Researcher: The surface this antibody Fv covers is mostly loops, with a few strand and helix residues among them, on a peptidylprolyl isomerase from a candidate division KSB1 bacterium.

The target sequence: MKPEADHIEVQHILIGFYGSLPGQSLNRPQSEAEALAKQVFEQAQQGADFDALVRQYSNDAYPGRYKLANAGVATTEGEYDRRMMVTGFGDVAFQLEVGEIGMAAYDPEKSKYGWHIIKRLQ

The starting design: VH: EVQLVESGGGLVQPGGSLRLSCAASGFTISDYYMHWVRQAPGKGLEWVAEFRSGKDKSYYADSVKGRFTISADTSKNTAYLQMNSLRAEDTAVYYCARSHSLLVPYEPDYFDVYWGQGTLVTVSS VL: DIQMTQSPSSLSASVGDRVTITCRASQSIFKWLAWYQQKPGKAPKLLIYSASSLQSGVPSRFSGSRSGTDFTLTISSLQPEDFATYYCQQLFDNTRTFGQGTKVEIK

Structure prediction before any mutation:
């Protein structure tokens, strides 16, 4: 485990599936969401424009950018406490180097909304 | 303190048009999904329209499709409902509401829906 | 459209009573259901989201539960200020359908 920063900023792409998100008319089953997430993750790792991928694929609102304070660190204006985040999202996000892209895979306990493809911006 | 203030309601004849406004304060409307919900006198709630910022997508109830248009002006932090070809059955109090657009990465099941006070639209000859 | 069948349409109860209101969805909506309270002349107020999560500032006598496509709002000990109409709303898809409402009257 790398030492984690106190403050980070990330952007993410959420790939959801049938029943995983409120307010969505998603019809794709979980297996198709997994395949799509892996495809988009590979595109992102190969240097595709991450912001464009967010616009095209994310089931979260654009731009999907979050300033995060680590557990036990005081939040500043515009930041979210890591402890309020989906566990899988936070665990991936705080292990990324700046510019690195990772993925929090769907897990019914740790990443219940689907797949998060996460880029650390700062 | 989140606030939503609707305006633009009034009396209009069948076939007429009105534009409702929903001025938002305490948050940036581009960070949320914006909705209109209406309630006819003595009746229940009916969802009317939703605007999803960032995707420039809008959704409508079948009862208003083709006649109503939801939009937003982020520079004024204001959502709109353009209502055309109004009918008597469109008579209602129209509420503006927001819903949580930050679904993830939030833990837990945080859902943040605030409503304005409503504006009355009466469609009558 | 997803139909939300709410029951009863009205009820009368005394202060201190346990009150139960139900909503049934016409298909699975998972946990994506909210409960609202509306008093005459006022905008609706969110009570419960995601079927069972209590909104901030809402008294703990309100609770929500889910069994499959059946959802229940419970008021454990009815108070005079709980005289209102209650609505469920499905939040699963874009149509965001409301139940028809339950009017709670104090005897």

Modeller: Every structure and binding effect here is computed, and none is measured. Numbering runs sequentially along each chain, with no antibody scheme. Binder residues are marked heavy or light.

Researcher: The first round pairs heavy Leu103Glu with light Phe92Tyr. Is binding stronger or weaker?

Modeller: Weaker, by prediction. Heavy Leu103 grazes target Asp60, while light Phe92 rests against target Tyr18 and Gly19 and shares a backbone hydrogen bond with Gly23. The variant cannot be placed reliably. Glutamate might repel that aspartate, but neither replacement is isolated.

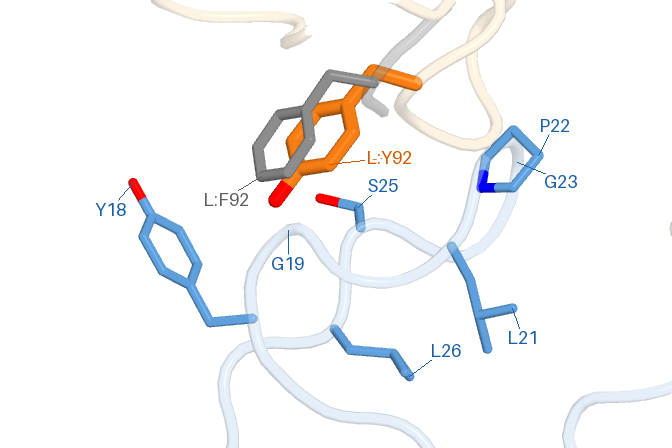
Light Phe92Tyr near target Tyr18, Gly19 and Gly23, with the old side chain gray, the new one orange and target residues blue. Dashes in these pictures mark polar contacts in a single prediction; a bond that most other predictions lack is treated as absent in the text.

Researcher: If light Phe30Leu is made, does binding suffer?

Modeller: Yes, it is predicted to suffer. The phenylalanine lies against target Tyr18 and Gly19, and the variant's position is uncertain. A branched side chain may cover that patch less well than a flat ring.

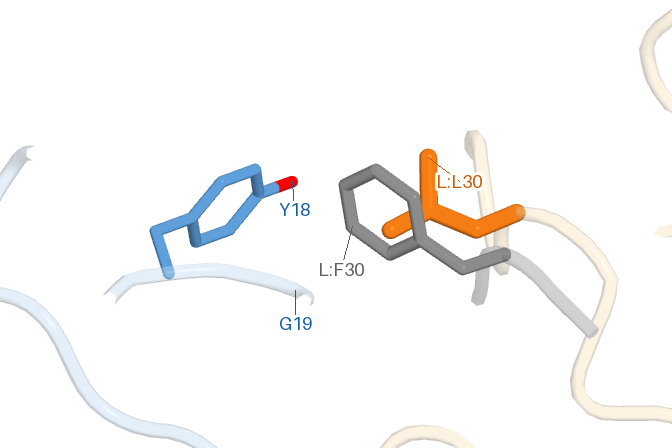
Light Phe30Leu beside target Tyr18 and Gly19.

Researcher: Verdict on light Phe30Tyr?

Modeller: Detrimental, as modelled. Tyrosine keeps the ring that meets target Tyr18 and Gly19, so the added hydroxyl may be hard to accommodate. Without a dependable pose, that remains an inference.

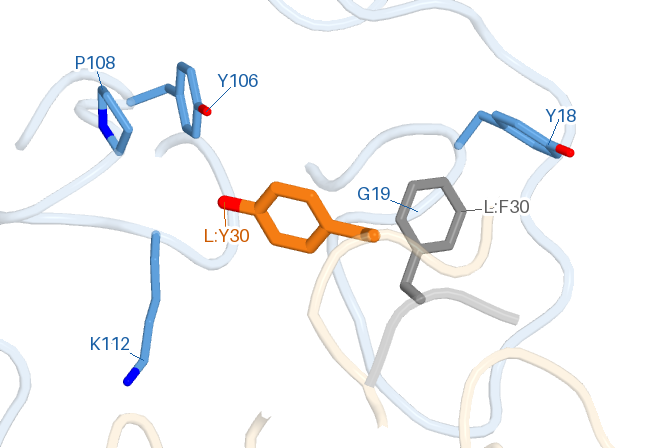
Light Phe30Tyr with target Tyr18, Gly19 and Lys112.

Researcher: I need a binder at least as good as the baseline, our best so far. Does heavy Pro105Tyr with heavy Glu107Ala clear that bar?

Modeller: Yes, it is predicted to surpass it, and becomes the baseline. The proline sits against target Tyr66, Met85 and Phe89, with a backbone hydrogen bond to Val86; the tyrosine instead meets Tyr80, Met84 and Met85. The alanine only brushes target Met84, giving up the glutamate's backbone bond there and its packing on both methionines.

Neighbouring contacts shift too: heavy Leu103 gains target Leu14 and Asp60, while heavy Val104 leaves target Leu14 and Tyr113. A ring plausibly suits this greasy surface, but the credit belongs to the pair.

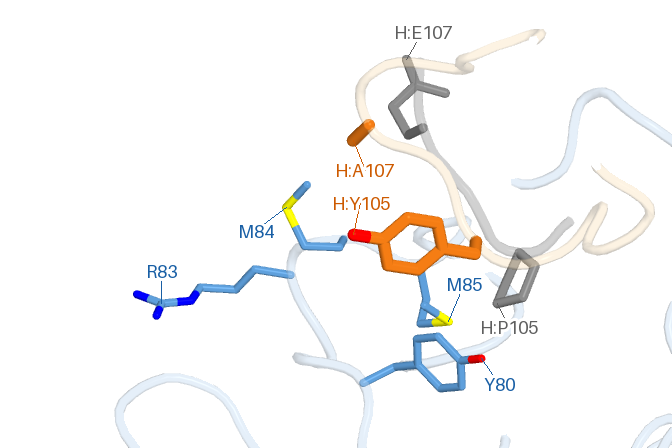
Heavy Pro105Tyr and Glu107Ala near target Tyr80, Met84 and Met85, with the old binder laid onto the new pose.

Researcher: Does heavy Tyr105Leu make the binder stick better?

Modeller: No, predicted binding stays roughly level, so the baseline keeps tyrosine. Leucine retains target Tyr80 and Met85 but loses Met84. A sizeable nonpolar side chain seems able to do much the same job.

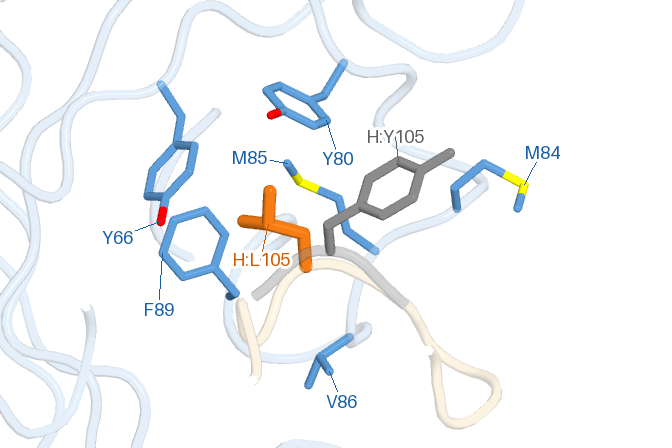
Heavy Tyr105Leu among target Tyr80, Met84 and Met85.

Researcher: Pick the word for binding with heavy Pro108Glu: stronger or weaker?

Modeller: Stronger, as computed, and it carries forward. The proline has no lasting contact, and the glutamate only skims target Lys112. However, neighbouring heavy Asp109 gains a salt bridge to that lysine, while heavy Leu102 loses target Tyr80. Removing proline may let the loop adjust, and the added negative charge may suit the lysine.

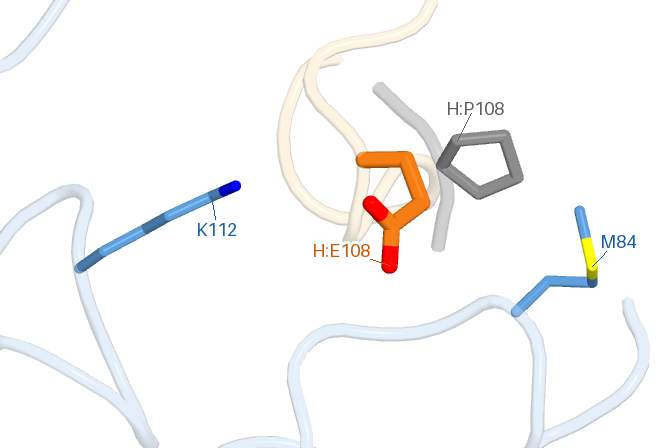
Heavy Pro108Glu with target Met84 and Lys112.

Researcher: Does binding suffer with heavy Leu102Tyr and light Asn94Trp together?

Modeller: Yes, in the prediction it does. Heavy position 102 trades packing against target Tyr66 for contact with Pro22 and hydrogen bonds to the Pro22 and Gly23 backbones. Light position 94 only grazes target Gly23 and Ser25 either way. These contacts do not explain the decline, and new hydrogen bonds evidently guarantee no gain.

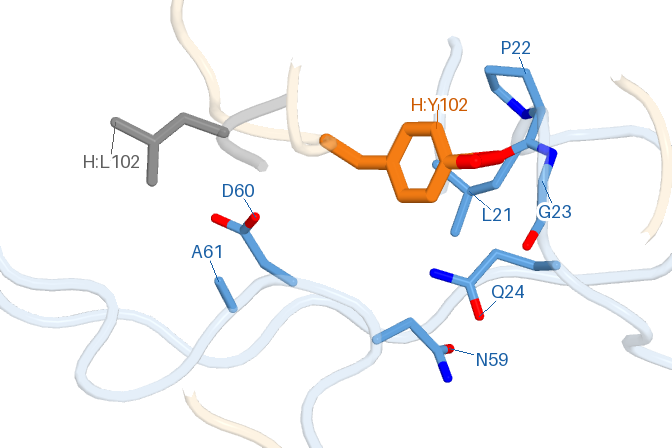
Heavy Leu102Tyr near target Pro22, Gly23 and Asp60.

Researcher: Your verdict on heavy Leu103Lys with light Phe92Ala?

Modeller: Severely detrimental, by prediction. In the baseline, the leucine nestles against target Leu21, Pro22 and Tyr113, and its backbone bonds to Asp60. The phenylalanine covers target Tyr18, with backbone bonds to Gly23 and Gln24. No trustworthy pose emerges for the variant. Putting a charge in a nonpolar niche and removing a ring could both be costly.

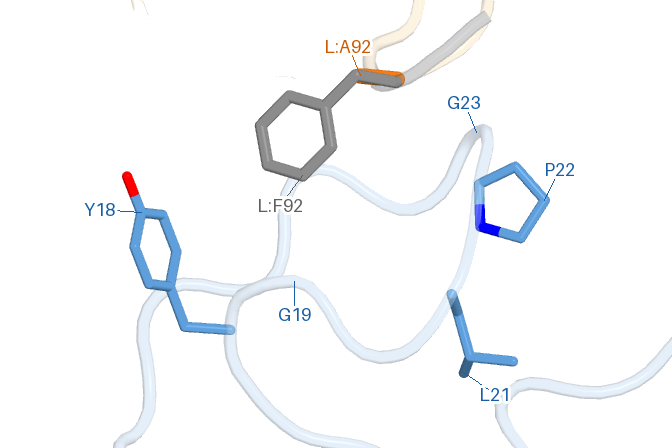
Light Phe92Ala near target Tyr18, Gly19 and Gly23, with the variant laid onto the earlier design's pose.

Researcher: Does heavy Lys57Glu at least match the baseline?

Modeller: Yes, it is predicted to surpass it, and is kept. Neither side chain holds any contact with the target. Elsewhere, heavy Lys55 gains packing and a hydrogen bond with target Arg55, while heavy Val104 loses target Met85, Val86 and Phe89. The charge reversal may act indirectly, but the contacts give no clear reason.

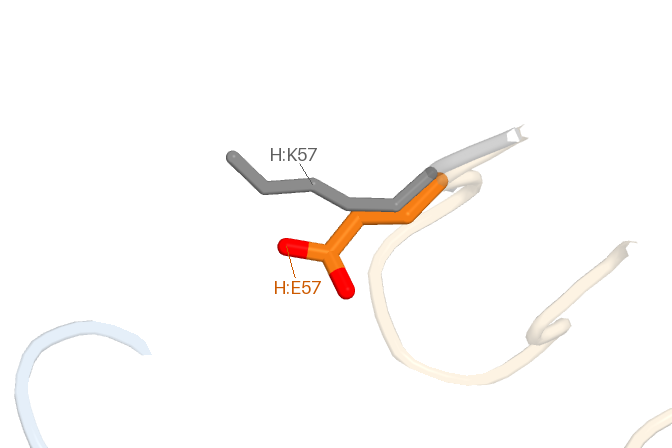
Heavy Lys57Glu, with no target residue close enough to draw.

Researcher: This round combines heavy Tyr33Ile and light Phe30Ser. Does the binder stick better?

Modeller: No, computed binding is far worse. The isoleucine loses the tyrosine's faint contact with target Gln24 and Ala61, and the serine gives up target Tyr18 and Gly19. Heavy Tyr105 also leaves target Tyr80. A small polar serine probably cannot substitute for the ring, though both replacements may contribute.

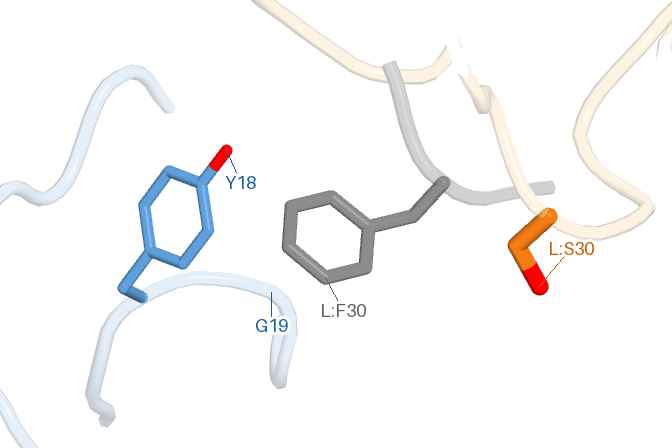
Light Phe30Ser with target Tyr18 and Gly19.

Researcher: Heavy Arg52Ile: stronger or weaker?

Modeller: Weaker, as modelled. The arginine hydrogen-bonds to the backbone of target Gly23, which an isoleucine side chain cannot do. Heavy Lys55 also loses target Arg55 and Tyr62. Light Asn94 picks up a bond to target Gly23, apparently without making up the loss.

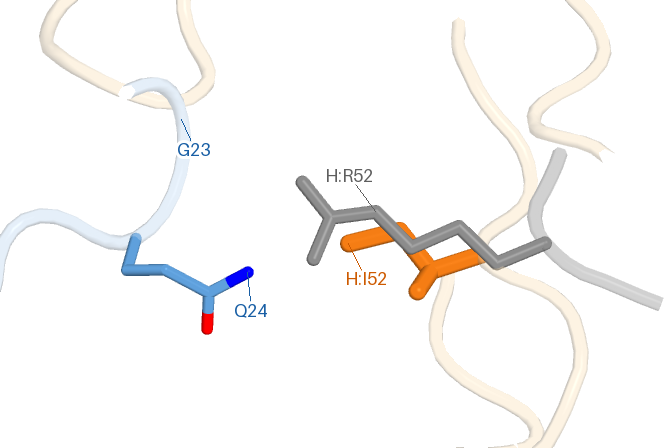
Heavy Arg52Ile near target Gly23 and Gln24.

Researcher: If heavy Tyr33Gln and heavy Tyr105Phe are made, does binding suffer?

Modeller: No, predicted binding improves greatly, and the pair joins the baseline. The glutamine drops the faint contacts with target Gln24 and Ala61. Heavy Tyr105 by now rests only on target Tyr80, whereas phenylalanine reaches Tyr66, Tyr80, Met85 and Phe89 and forms a backbone hydrogen bond with Val86.

Heavy Leu103 gains target Tyr80 and heavy Val104 gains target Leu14 and Asp60, though heavy Lys55 loses target Arg55 and Tyr62. Shedding the hydroxyl plausibly lets the ring settle into a hydrophobic pocket, but neither replacement is tested alone.

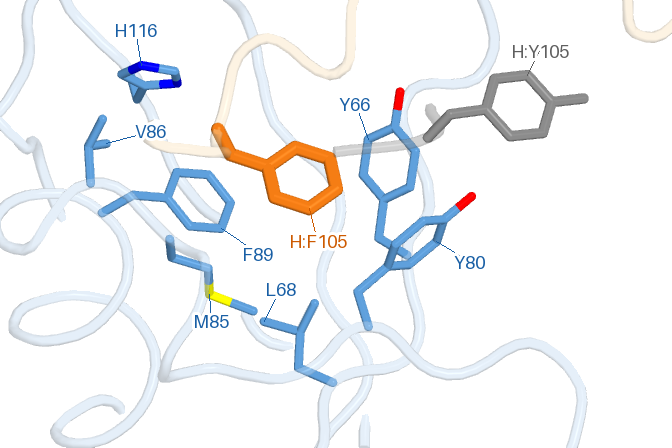
Heavy Tyr105Phe among target Tyr66, Tyr80, Met85 and Phe89, with the old binder laid onto the new pose.

Researcher: Verdict on heavy Glu108Met?

Modeller: Strongly detrimental, as computed. The glutamate skims target Lys112 and Tyr113; methionine skims only Tyr113. Heavy Tyr106 loses its hydrogen bond to the target Asp81 backbone, and light Phe92 loses target Gly19. Negative charge near the lysine may matter even without close contact.

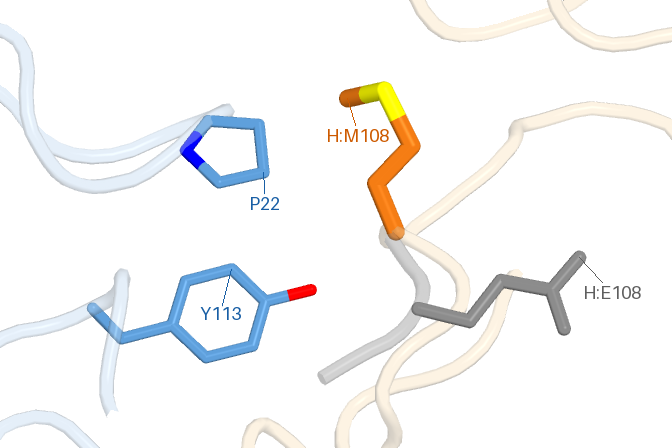
Heavy Glu108Met with target Pro22 and Tyr113, the old binder laid onto the new pose.

Researcher: Does heavy Lys55Tyr with heavy Ala107Val clear the baseline's bar?

Modeller: No, it is predicted to fall far short. The tyrosine keeps the lysine's hydrogen bond to the target Ser58 backbone, adds one to the Asp60 backbone, and leans on Arg55 and Tyr62. The valine loses the bonds from the alanine's backbone to target Met84 and Lys112, merely brushing the latter. Its branching may disturb a closely fitted loop, though this round cannot separate the two effects.

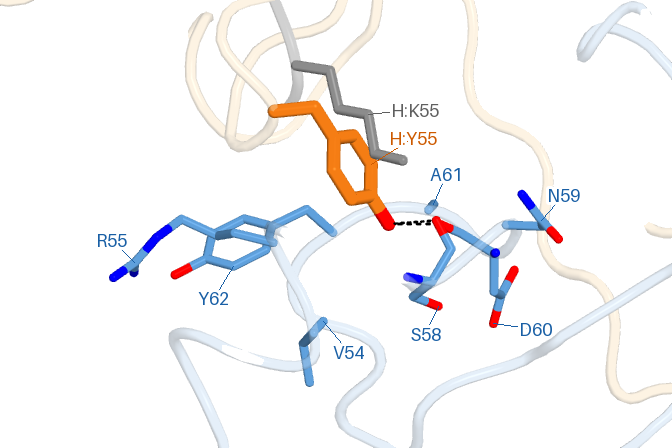
Heavy Lys55Tyr with target Arg55, Ser58, Asp60 and Tyr62.

Researcher: Do heavy Asp109Phe and light Phe30Leu make the binder stick better?

Modeller: No, modelled binding is far worse. The aspartate's salt bridge to target Lys112 and hydrogen bond to Tyr113 give way to a glancing contact with Tyr113. Light Leu30 keeps target Gly19 but loses Tyr18, and light Trp32 loses its hydrogen bond to target Gly19. The leucine is unfavorable alone in an earlier round, and losing the charge pair probably adds to the cost.

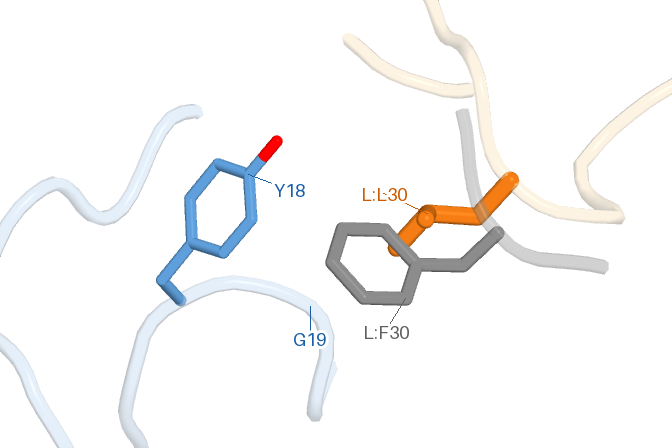
Light Phe30Leu next to target Tyr18 and Gly19.

Researcher: Which design comes out best overall?

Modeller: The one carrying heavy Tyr33Gln, Lys57Glu, Pro105Phe, Glu107Ala and Pro108Glu, with the light chain unchanged. It is predicted to bind far better than the start, and its interface is modelled with confidence.

Its sequence: VH: EVQLVESGGGLVQPGGSLRLSCAASGFTISDYQMHWVRQAPGKGLEWVAEFRSGKDESYYADSVKGRFTISADTSKNTAYLQMNSLRAEDTAVYYCARSHSLLVFYAEDYFDVYWGQGTLVTVSS VL: DIQMTQSPSSLSASVGDRVTITCRASQSIFKWLAWYQQKPGKAPKLLIYSASSLQSGVPSRFSGSRSGTDFTLTISSLQPEDFATYYCQQLFDNTRTFGQGTKVEIK

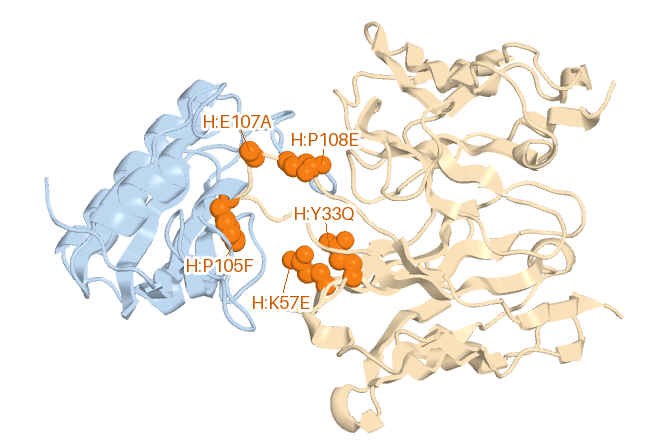
The whole final complex, with the target pale blue, the binder pale orange and side chains that differ from the start as orange spheres.

Researcher: What does this target want from a binder?

Modeller: The predictions favor a hydrophobic stretch at heavy positions 102 to 106 in CDR-H3, with heavy Phe105 among target Tyr66, Tyr80, Met85 and Phe89. Next come a small heavy Ala107, whose backbone bonds to the target, and acidic heavy Glu108 and Asp109 near target Lys112. Heavy Glu57 is also favored over lysine, for unclear reasons.

Along the target loop from Tyr18 to Gln24, they favor keeping the rings of light Phe30, Trp32 and Phe92, plus the hydrogen bond from heavy Arg52.

Single replacements argue against leucine or tyrosine at light 30, isoleucine at heavy 52 and methionine at heavy 108. Paired replacements warn, less conclusively, against charge at heavy 103, extra bulk at heavy 107, losing the acid at heavy 109 and altering light Phe92.